# A nanobody against a strand edge and its flanking helices

An exposed strand edge poses a double chemical problem: its backbone needs hydrogen-bond partners in precise positions, while the nonpolar and charged side chains around it each need suitable neighbours. The site considered here, on a putative endonuclease from Bacteroidota, presents such an edge with helices on either side.

Target sequence: MKYFTYLLYSEAFDTFYKGQTNNVLERLHRHNSGREKATARYRPWKLVWFTEKKSRPEAMALERKLKNLSKERTKEFIVKYSKGAGSDV

Starting nanobody: QGQLVESGGGLVQPGGSLRLSCADAGDSTIIYTKAWYRQAPGKERELVARIGIFGSTEYADFVKGRFTISRDNAKSTLYLQMNSLKPEDTAMYYCARGGGSGSGNVYWGQGTRVTVSA

The two are predicted to dock like this:
Amino acid sequence: MKYFTYLLYSEAFDTFYKGQTNNVLERLHRHNSGREKATARYRPWKLVWFTEKKSRPEAMALERKLKNLSKERTKEFIVKYSKGAGSDV
Amino acid sequence: QGQLVESGGGLVQPGGSLRLSCADAGDSTIIYTKAWYRQAPGKERELVARIGIFGSTEYADFVKGRFTISRDNAKSTLYLQMNSLKPEDTAMYYCARGGGSGSGNVYWGQGTRVTVSA
Repeated sequence: MKYFTYLLYSEAFDTFYKGQTNNVLERLHRHNSGREKATARYRPWKLVWFTEKKSRPEAMALERKLKNLSKERTKEFIVKYSKGAGSDV
Repeated sequence: QGQLVESGGGLVQPGGSLRLSCADAGDSTIIYTKAWYRQAPGKERELVARIGIFGSTEYADFVKGRFTISRDNAKSTLYLQMNSLKPEDTAMYYCARGGGSGSGNVYWGQGTRVTVSA
């Protein structure tokens, strides 16, 4: 079983969604399909960062930390950790 | 994965301008870090400019304010505006895209040629 912490970004509303899942692409599709009431009005959502954790408790702990970040600190986090945890060129 | 296709290269006189484009036919629901690289004959490929997920930019020292990288995430397109071109800017220009979380992969286009000559 894989455990992920992920960050979605709504460009139109300049806002984040911060979550935990076992399947990042499936969850992204659900958010963009309008099936999630809390996030439907901010569509389209773009995936901007995710990382795998060894367990659900670890993924949830990171999610909690990210939810405590302001919008600007969330952007700084993504920039800082994209080379270590995500896409990089 | 998607295919990266560069365009906009050509022959230009010193002091001239070109605008390069890179179309990414891949998944538009993911925002990646993207970059322009170049390779002159007999030289190694080198970074020209990089743009981050939220629009932060980094330029090689040789750019010296002459080039501007930008992106349009709705169109999945990367741009390089090149002004005040010099003969030493002559090279094949490539766009590059990161591979996503946990991947070490970098994806490359086939390149577009820029020639700066009197």

All structures and changes in binding come from computation, and none has been checked by experiment. Numbering runs sequentially along each chain and follows no antibody scheme.

At the start, binder T29 and I31 in CDR1 pair their backbones with target L47. In CDR2, F54 lies among target Y9, F16, K75 and I78, while S101 in CDR3 meets target F50. Substitutions are always in the binder, and each candidate is built on and compared with the best design so far.

## The CDR2 patch and the strand edge

The first candidate, F54M, leaves predicted binding essentially unchanged. Methionine keeps the ring's contacts with target Y9, K75 and I78 and exchanges F16 for V79, while binder I53 now reaches I78. A long, flexible nonpolar chain apparently can stand in for the ring, but F54 stays.

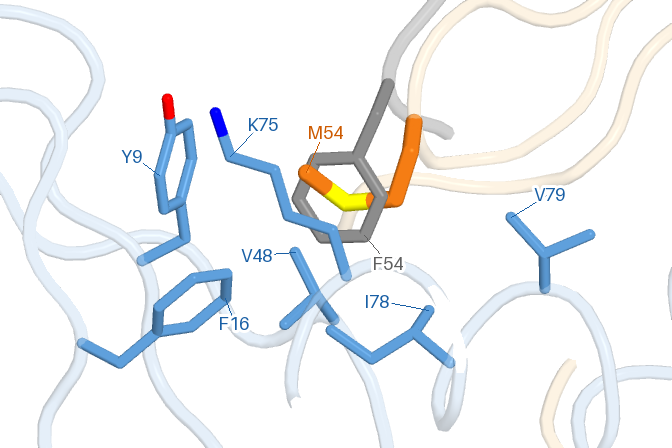
F54M near target Y9, F16, K75 and I78, with the old side chain gray, the new one orange and target residues blue. Each close-up shows one of several predicted models, with close polar atoms joined by dashes; some don't hold up in repeat predictions, and the text doesn't count them.

With S28W+I31Y+K34L+G102F, computed binding goes down sharply. Originally, the backbone of binder S28 hydrogen-bonds to target K46, and I31 fits against target E11, K46 and V48, whereas K34 and G102 only graze the target's tail. The variant cannot be placed reliably, so crowding by the new aromatic rings is only a possibility.

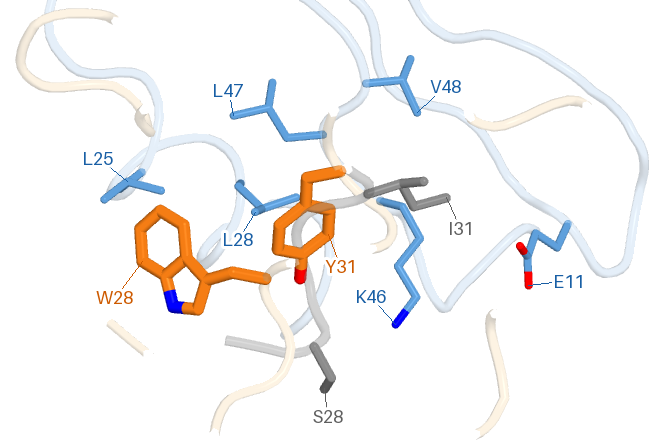
I31Y and S28W beside target E11, L28, K46, L47 and V48.

I31R+R97I is less likely to bind, by the model. Arginine replaces a nonpolar side chain beside target K46, where positive charge could be repelled, and binder R97 has only a marginal contact with target V89 to lose. Without a dependable structure for the variant, neither substitution can be singled out.

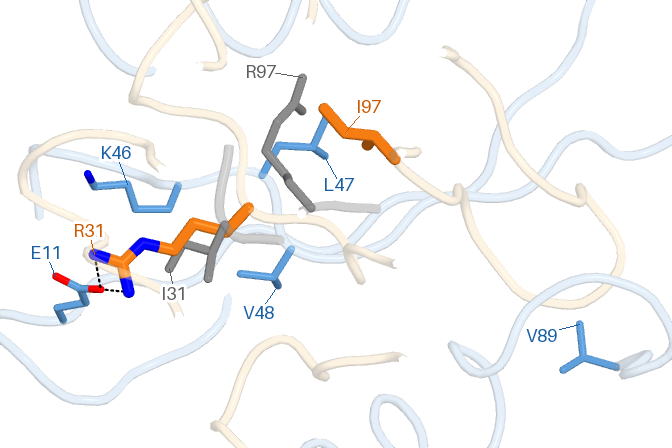
I31R and R97I with target E11, K46, V48 and V89.

For S28D+S101G, predicted binding holds level. Binder position 28 bonds to target K46 through its backbone, which aspartate does equally. Glycine gives up the serine's hydrogen bond and contact with target F50, suggesting that these contribute little in this pose, unless the aspartate compensates.

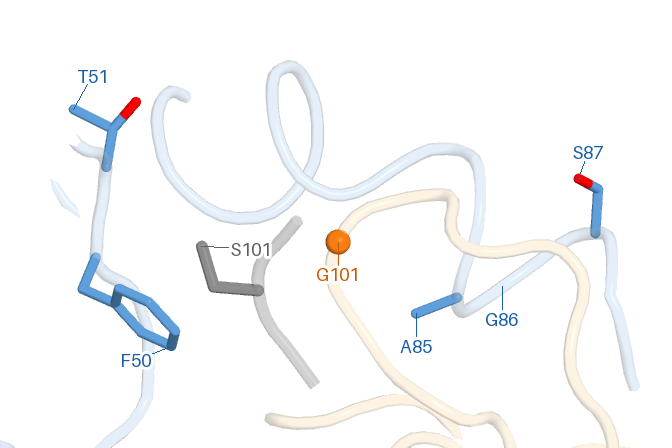
S101G near target F50, T51 and A85.

T33Q+F54V reduces predicted binding. Beforehand, binder T33 rests on target V89, and F54 spans the patch around target Y9 and F16. Valine may be too short to cover that patch, but the new pose is uncertain and glutamine may share the blame. The starting nanobody remains the best design so far.

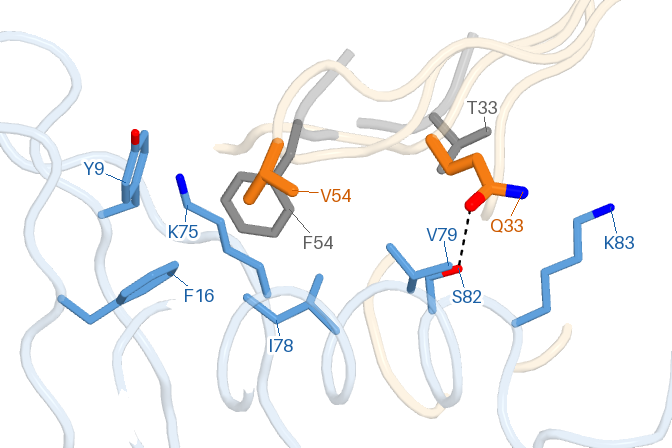
F54V and T33Q with target Y9, F16, I78, S82 and K83.

## CDR3 and CDR1 along the target strand

The modelled interface improves with T29Q+G99V+G100T+S101F, and all four substitutions are carried forward. Q29 preserves the threonine's contact with target L28 and backbone pairing with L47. Where the glycines have no stable contacts, V99 pairs its backbone with target G86 and S87, and T100 brushes F50. F101 loses the serine's hydrogen bond but lies against target L25 as well as F50, and binder Y37 gains a bond to the backbone of target V89. Better anchoring of CDR3 is a plausible cause.

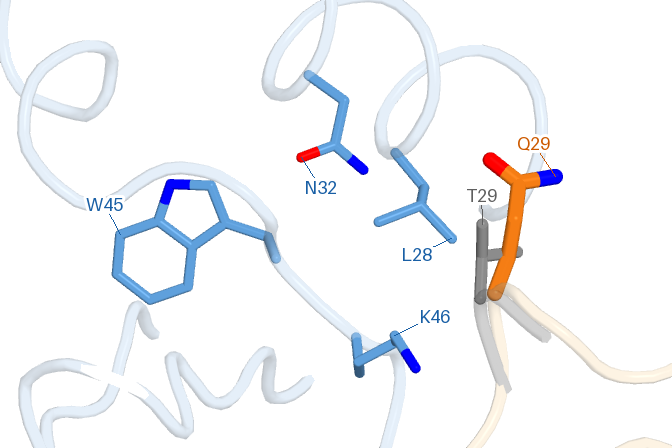
T29Q beside target L28, N32, W45 and K46.

T100G+F101S, which restores two starting residues, improves predicted binding greatly. The nanobody shifts: S101 pairs its backbone with target F50 and hydrogen-bonds to T51, V99 settles onto target L47 and V48, and I53 reaches target I78. Hydrogen bonds from binder Y37 and R50 to target V89, and from binder N73 to target E11, disappear.

Glycine can adopt backbone angles that other residues cannot, so G100 may let the loop lie close along the strand, although its effect is not separated from that of S101. This becomes the best design so far, differing from the start by T29Q+G99V.

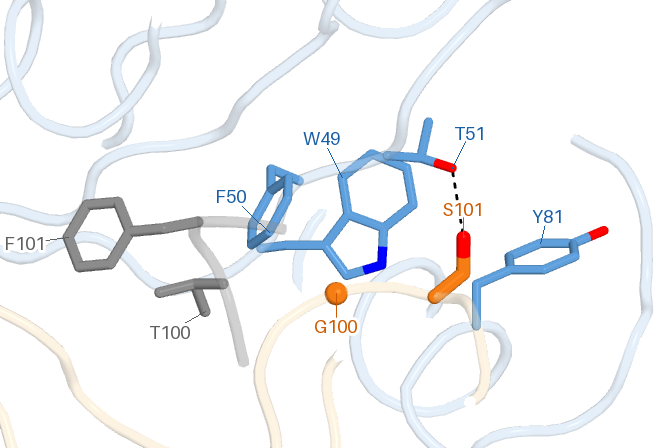
F101S and T100G near target W49, F50, T51 and Y81, with the old binder laid onto the new pose.

Computed binding falls steeply with I31Y+S56V+E58Y+V99I. Y31 keeps the isoleucine's contacts and adds a hydrogen bond to target E11, and I99 covers the same residues as valine. V56 rests on target V79, while Y58 trades a glancing contact with K83 for one with V79. Binder Q29 leaves target L28, but the contacts do not explain so large a loss.

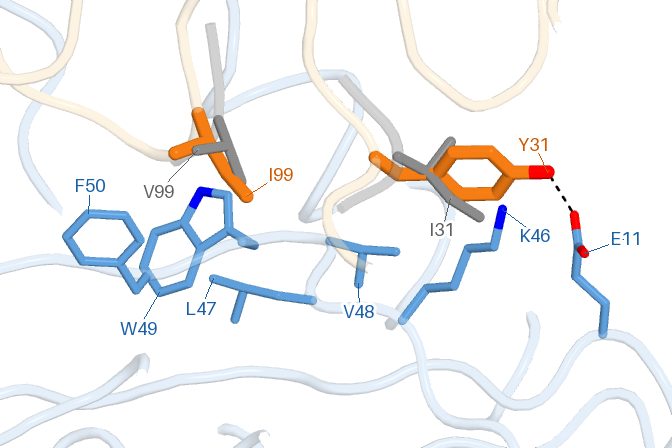
I31Y and V99I with target E11 and the strand from K46 to F50.

Q29I+I53V+S101M+N105M makes no appreciable difference to predicted binding and is not kept. I29 retains target L28 but lacks the glutamine's hydrogen bond to N32, V53 keeps the isoleucine's partners, and M105 loses target F50. M101 preserves its backbone pairing and exchanges the bond to target T51 for contact with W49, T51, Y81 and the tail. Gains and losses may cancel.

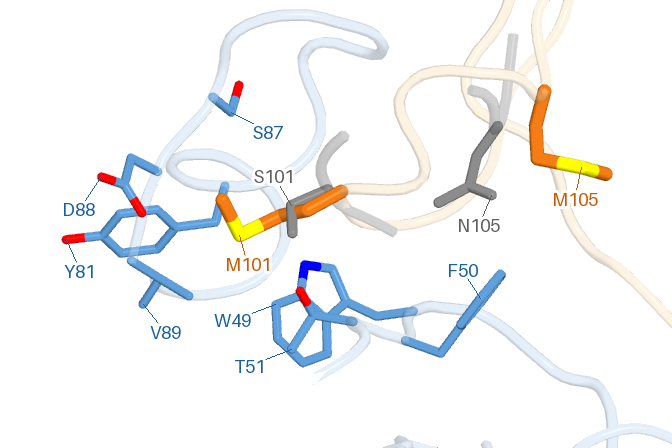
S101M and N105M near target W49, F50, T51 and Y81.

With I31E+V99R, the modelled interface deteriorates severely. E31 forms a salt bridge with target K46 but no longer lies against E11 or V48. R99 abandons the nonpolar stretch from target L47 to F50 and merely skims D88. The nanobody moves, and its S101 loses its hydrogen bonds to the strand. The ion pair apparently cannot repay the lost packing and backbone pairing.

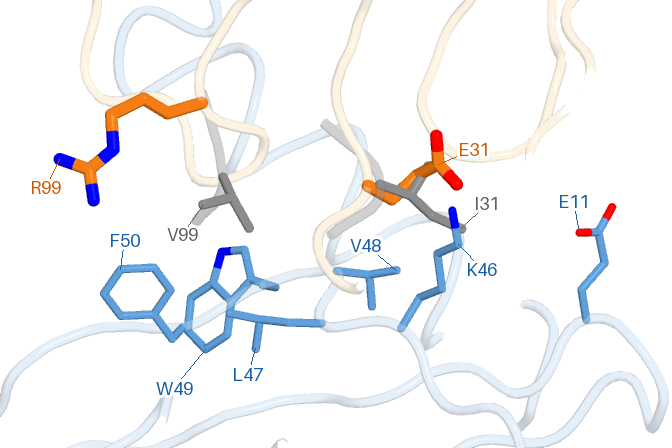
I31E and V99R with target E11, K46, V48, W49 and F50.

G100R+S101Q is much less likely to bind, by the model. R100 lies on target W49 and F50, which glycine only grazes. Q101 still bonds to the F50 backbone, but the backbone-to-backbone pairing is gone. As the pose shifts, binder V99 leaves target L47 and V48, I53 leaves target I78, and starting contacts with target V89 and E11 return. Since methionine appears tolerated at 101, the side chain at 100 is the likelier cause.

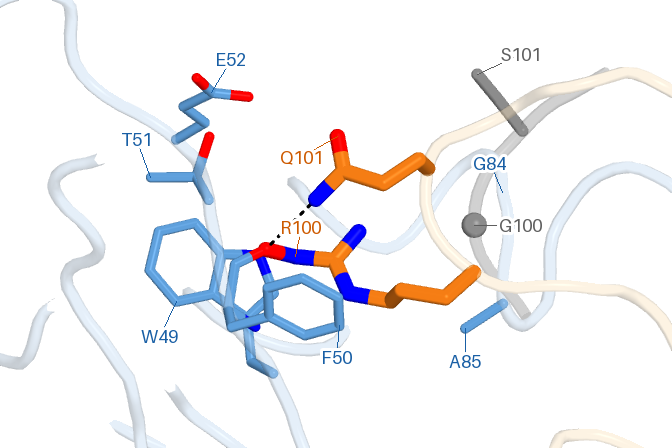
S101Q and G100R near target W49, F50 and T51, with the old binder laid onto the new pose.

## The rim and the flanking helices

Predicted binding is about the same with N105S. Asparagine rests against target F50, and the shorter serine scarcely reaches it. This peripheral contact therefore seems to matter little, and N105 stays.

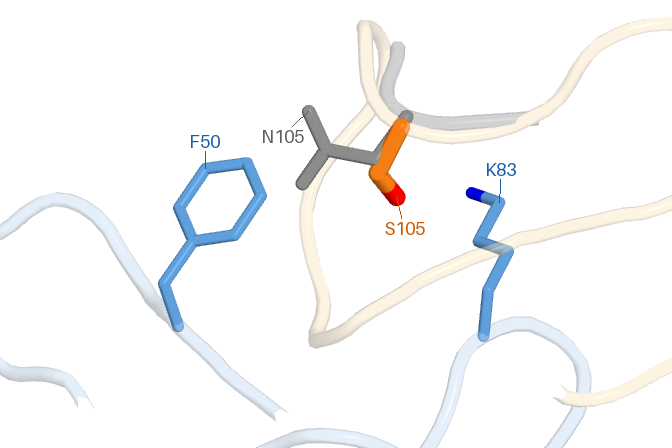
N105S with target F50 and K83.

T33H leaves computed binding where it is. Threonine hardly meets target S82, whereas histidine lies against S82 and K83 and hydrogen-bonds to the K83 backbone. Such a bond to a loop may only replace one made with water. The substitution is not kept.

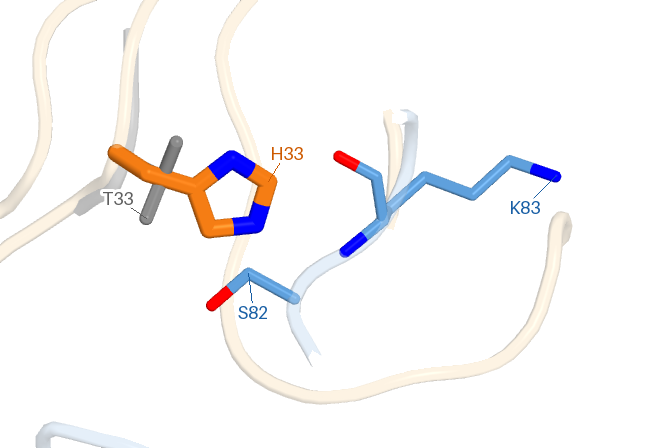
T33H beside target S82 and K83.

With I53V, predicted binding is improved, giving a new best design so far. Both side chains sit on target V48 and I78, so the contacts do not reveal why. Valine, one carbon smaller, may fit more easily between strand and helix. Its earlier appearance in a neutral combination suggests that accompanying substitutions can mask a gain.

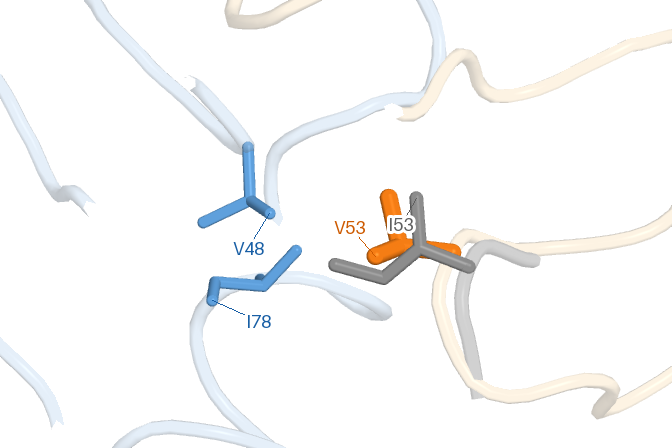
I53V beside target V48 and I78.

Q29S+F54I+S103M+N105Q sends computed binding far down. S29 keeps only its backbone pairing, and I54 retains target K75 while losing Y9, F16 and I78. Position 103 remains marginal, Q105 loses target F50, and binder V99 withdraws from target L47, V48 and W49. Nonpolar packing thus erodes at both CDR2 and CDR3, which probably accounts for the drop.

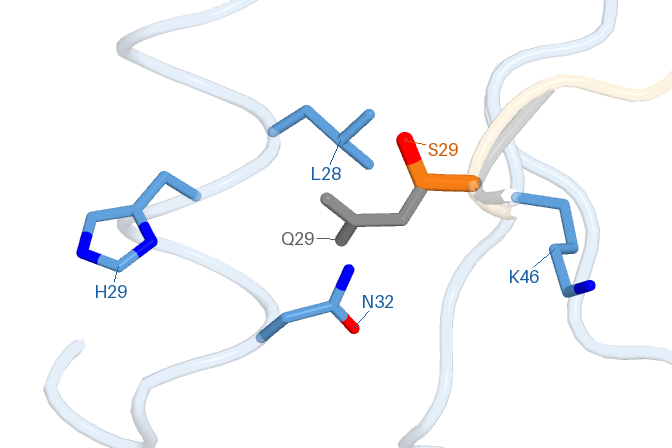
Q29S, one of this candidate's substitutions, near target L28, H29, N32 and K46.

Q29S alone leaves predicted binding roughly unchanged. Serine forfeits the glutamine's contact with target L28 and hydrogen bonds to H29 and N32, yet still pairs with L47. The backbone appears to be what counts here, and the previous loss probably depends on the other substitutions. Q29 is retained.

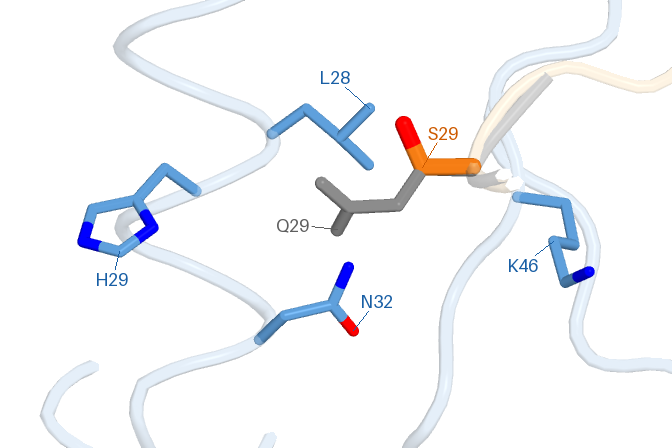
Q29S on its own, with target L28, H29, N32 and K46.

## The whole interface

The best design overall carries T29Q+I53V+G99V. Its predicted binding is far better than that of the start, and its interface is modelled with confidence.

Final sequence: QGQLVESGGGLVQPGGSLRLSCADAGDSQIIYTKAWYRQAPGKERELVARIGVFGSTEYADFVKGRFTISRDNAKSTLYLQMNSLKPEDTAMYYCARGVGSGSGNVYWGQGTRVTVSA

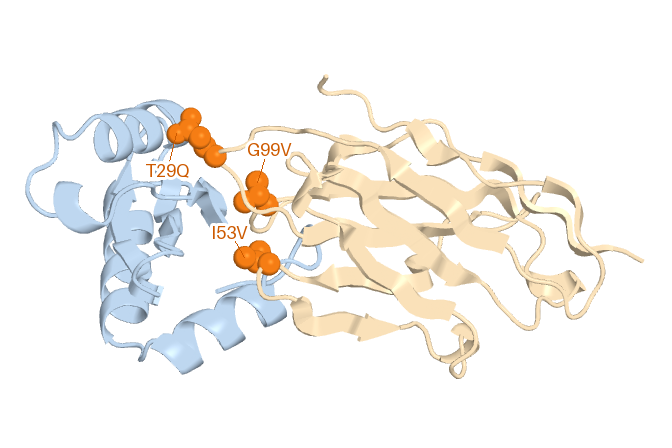
The final complex, with the target pale blue, the binder pale orange and side chains that differ from the start as orange spheres.

The predictions favor a binder that pairs its backbone with both ends of the target strand, through positions 29 and 31 at L47 and position 101 at F50. Compact nonpolar side chains, I31 and V99, cover the strand between them, and glycine at 100 appears to permit this arrangement. In CDR2, the model prefers valine to isoleucine at 53 and accepts phenylalanine or methionine at 54.

Side chains at binder positions 29, 33 and 105 are more forgiving, and extra polar contacts alone do not ensure better predicted binding. The predictions argue against charged or aromatic residues at 31, residues larger than valine at 99, a side chain at 100, and valine or isoleucine at 54, although each of these cautions rests on candidates with several substitutions.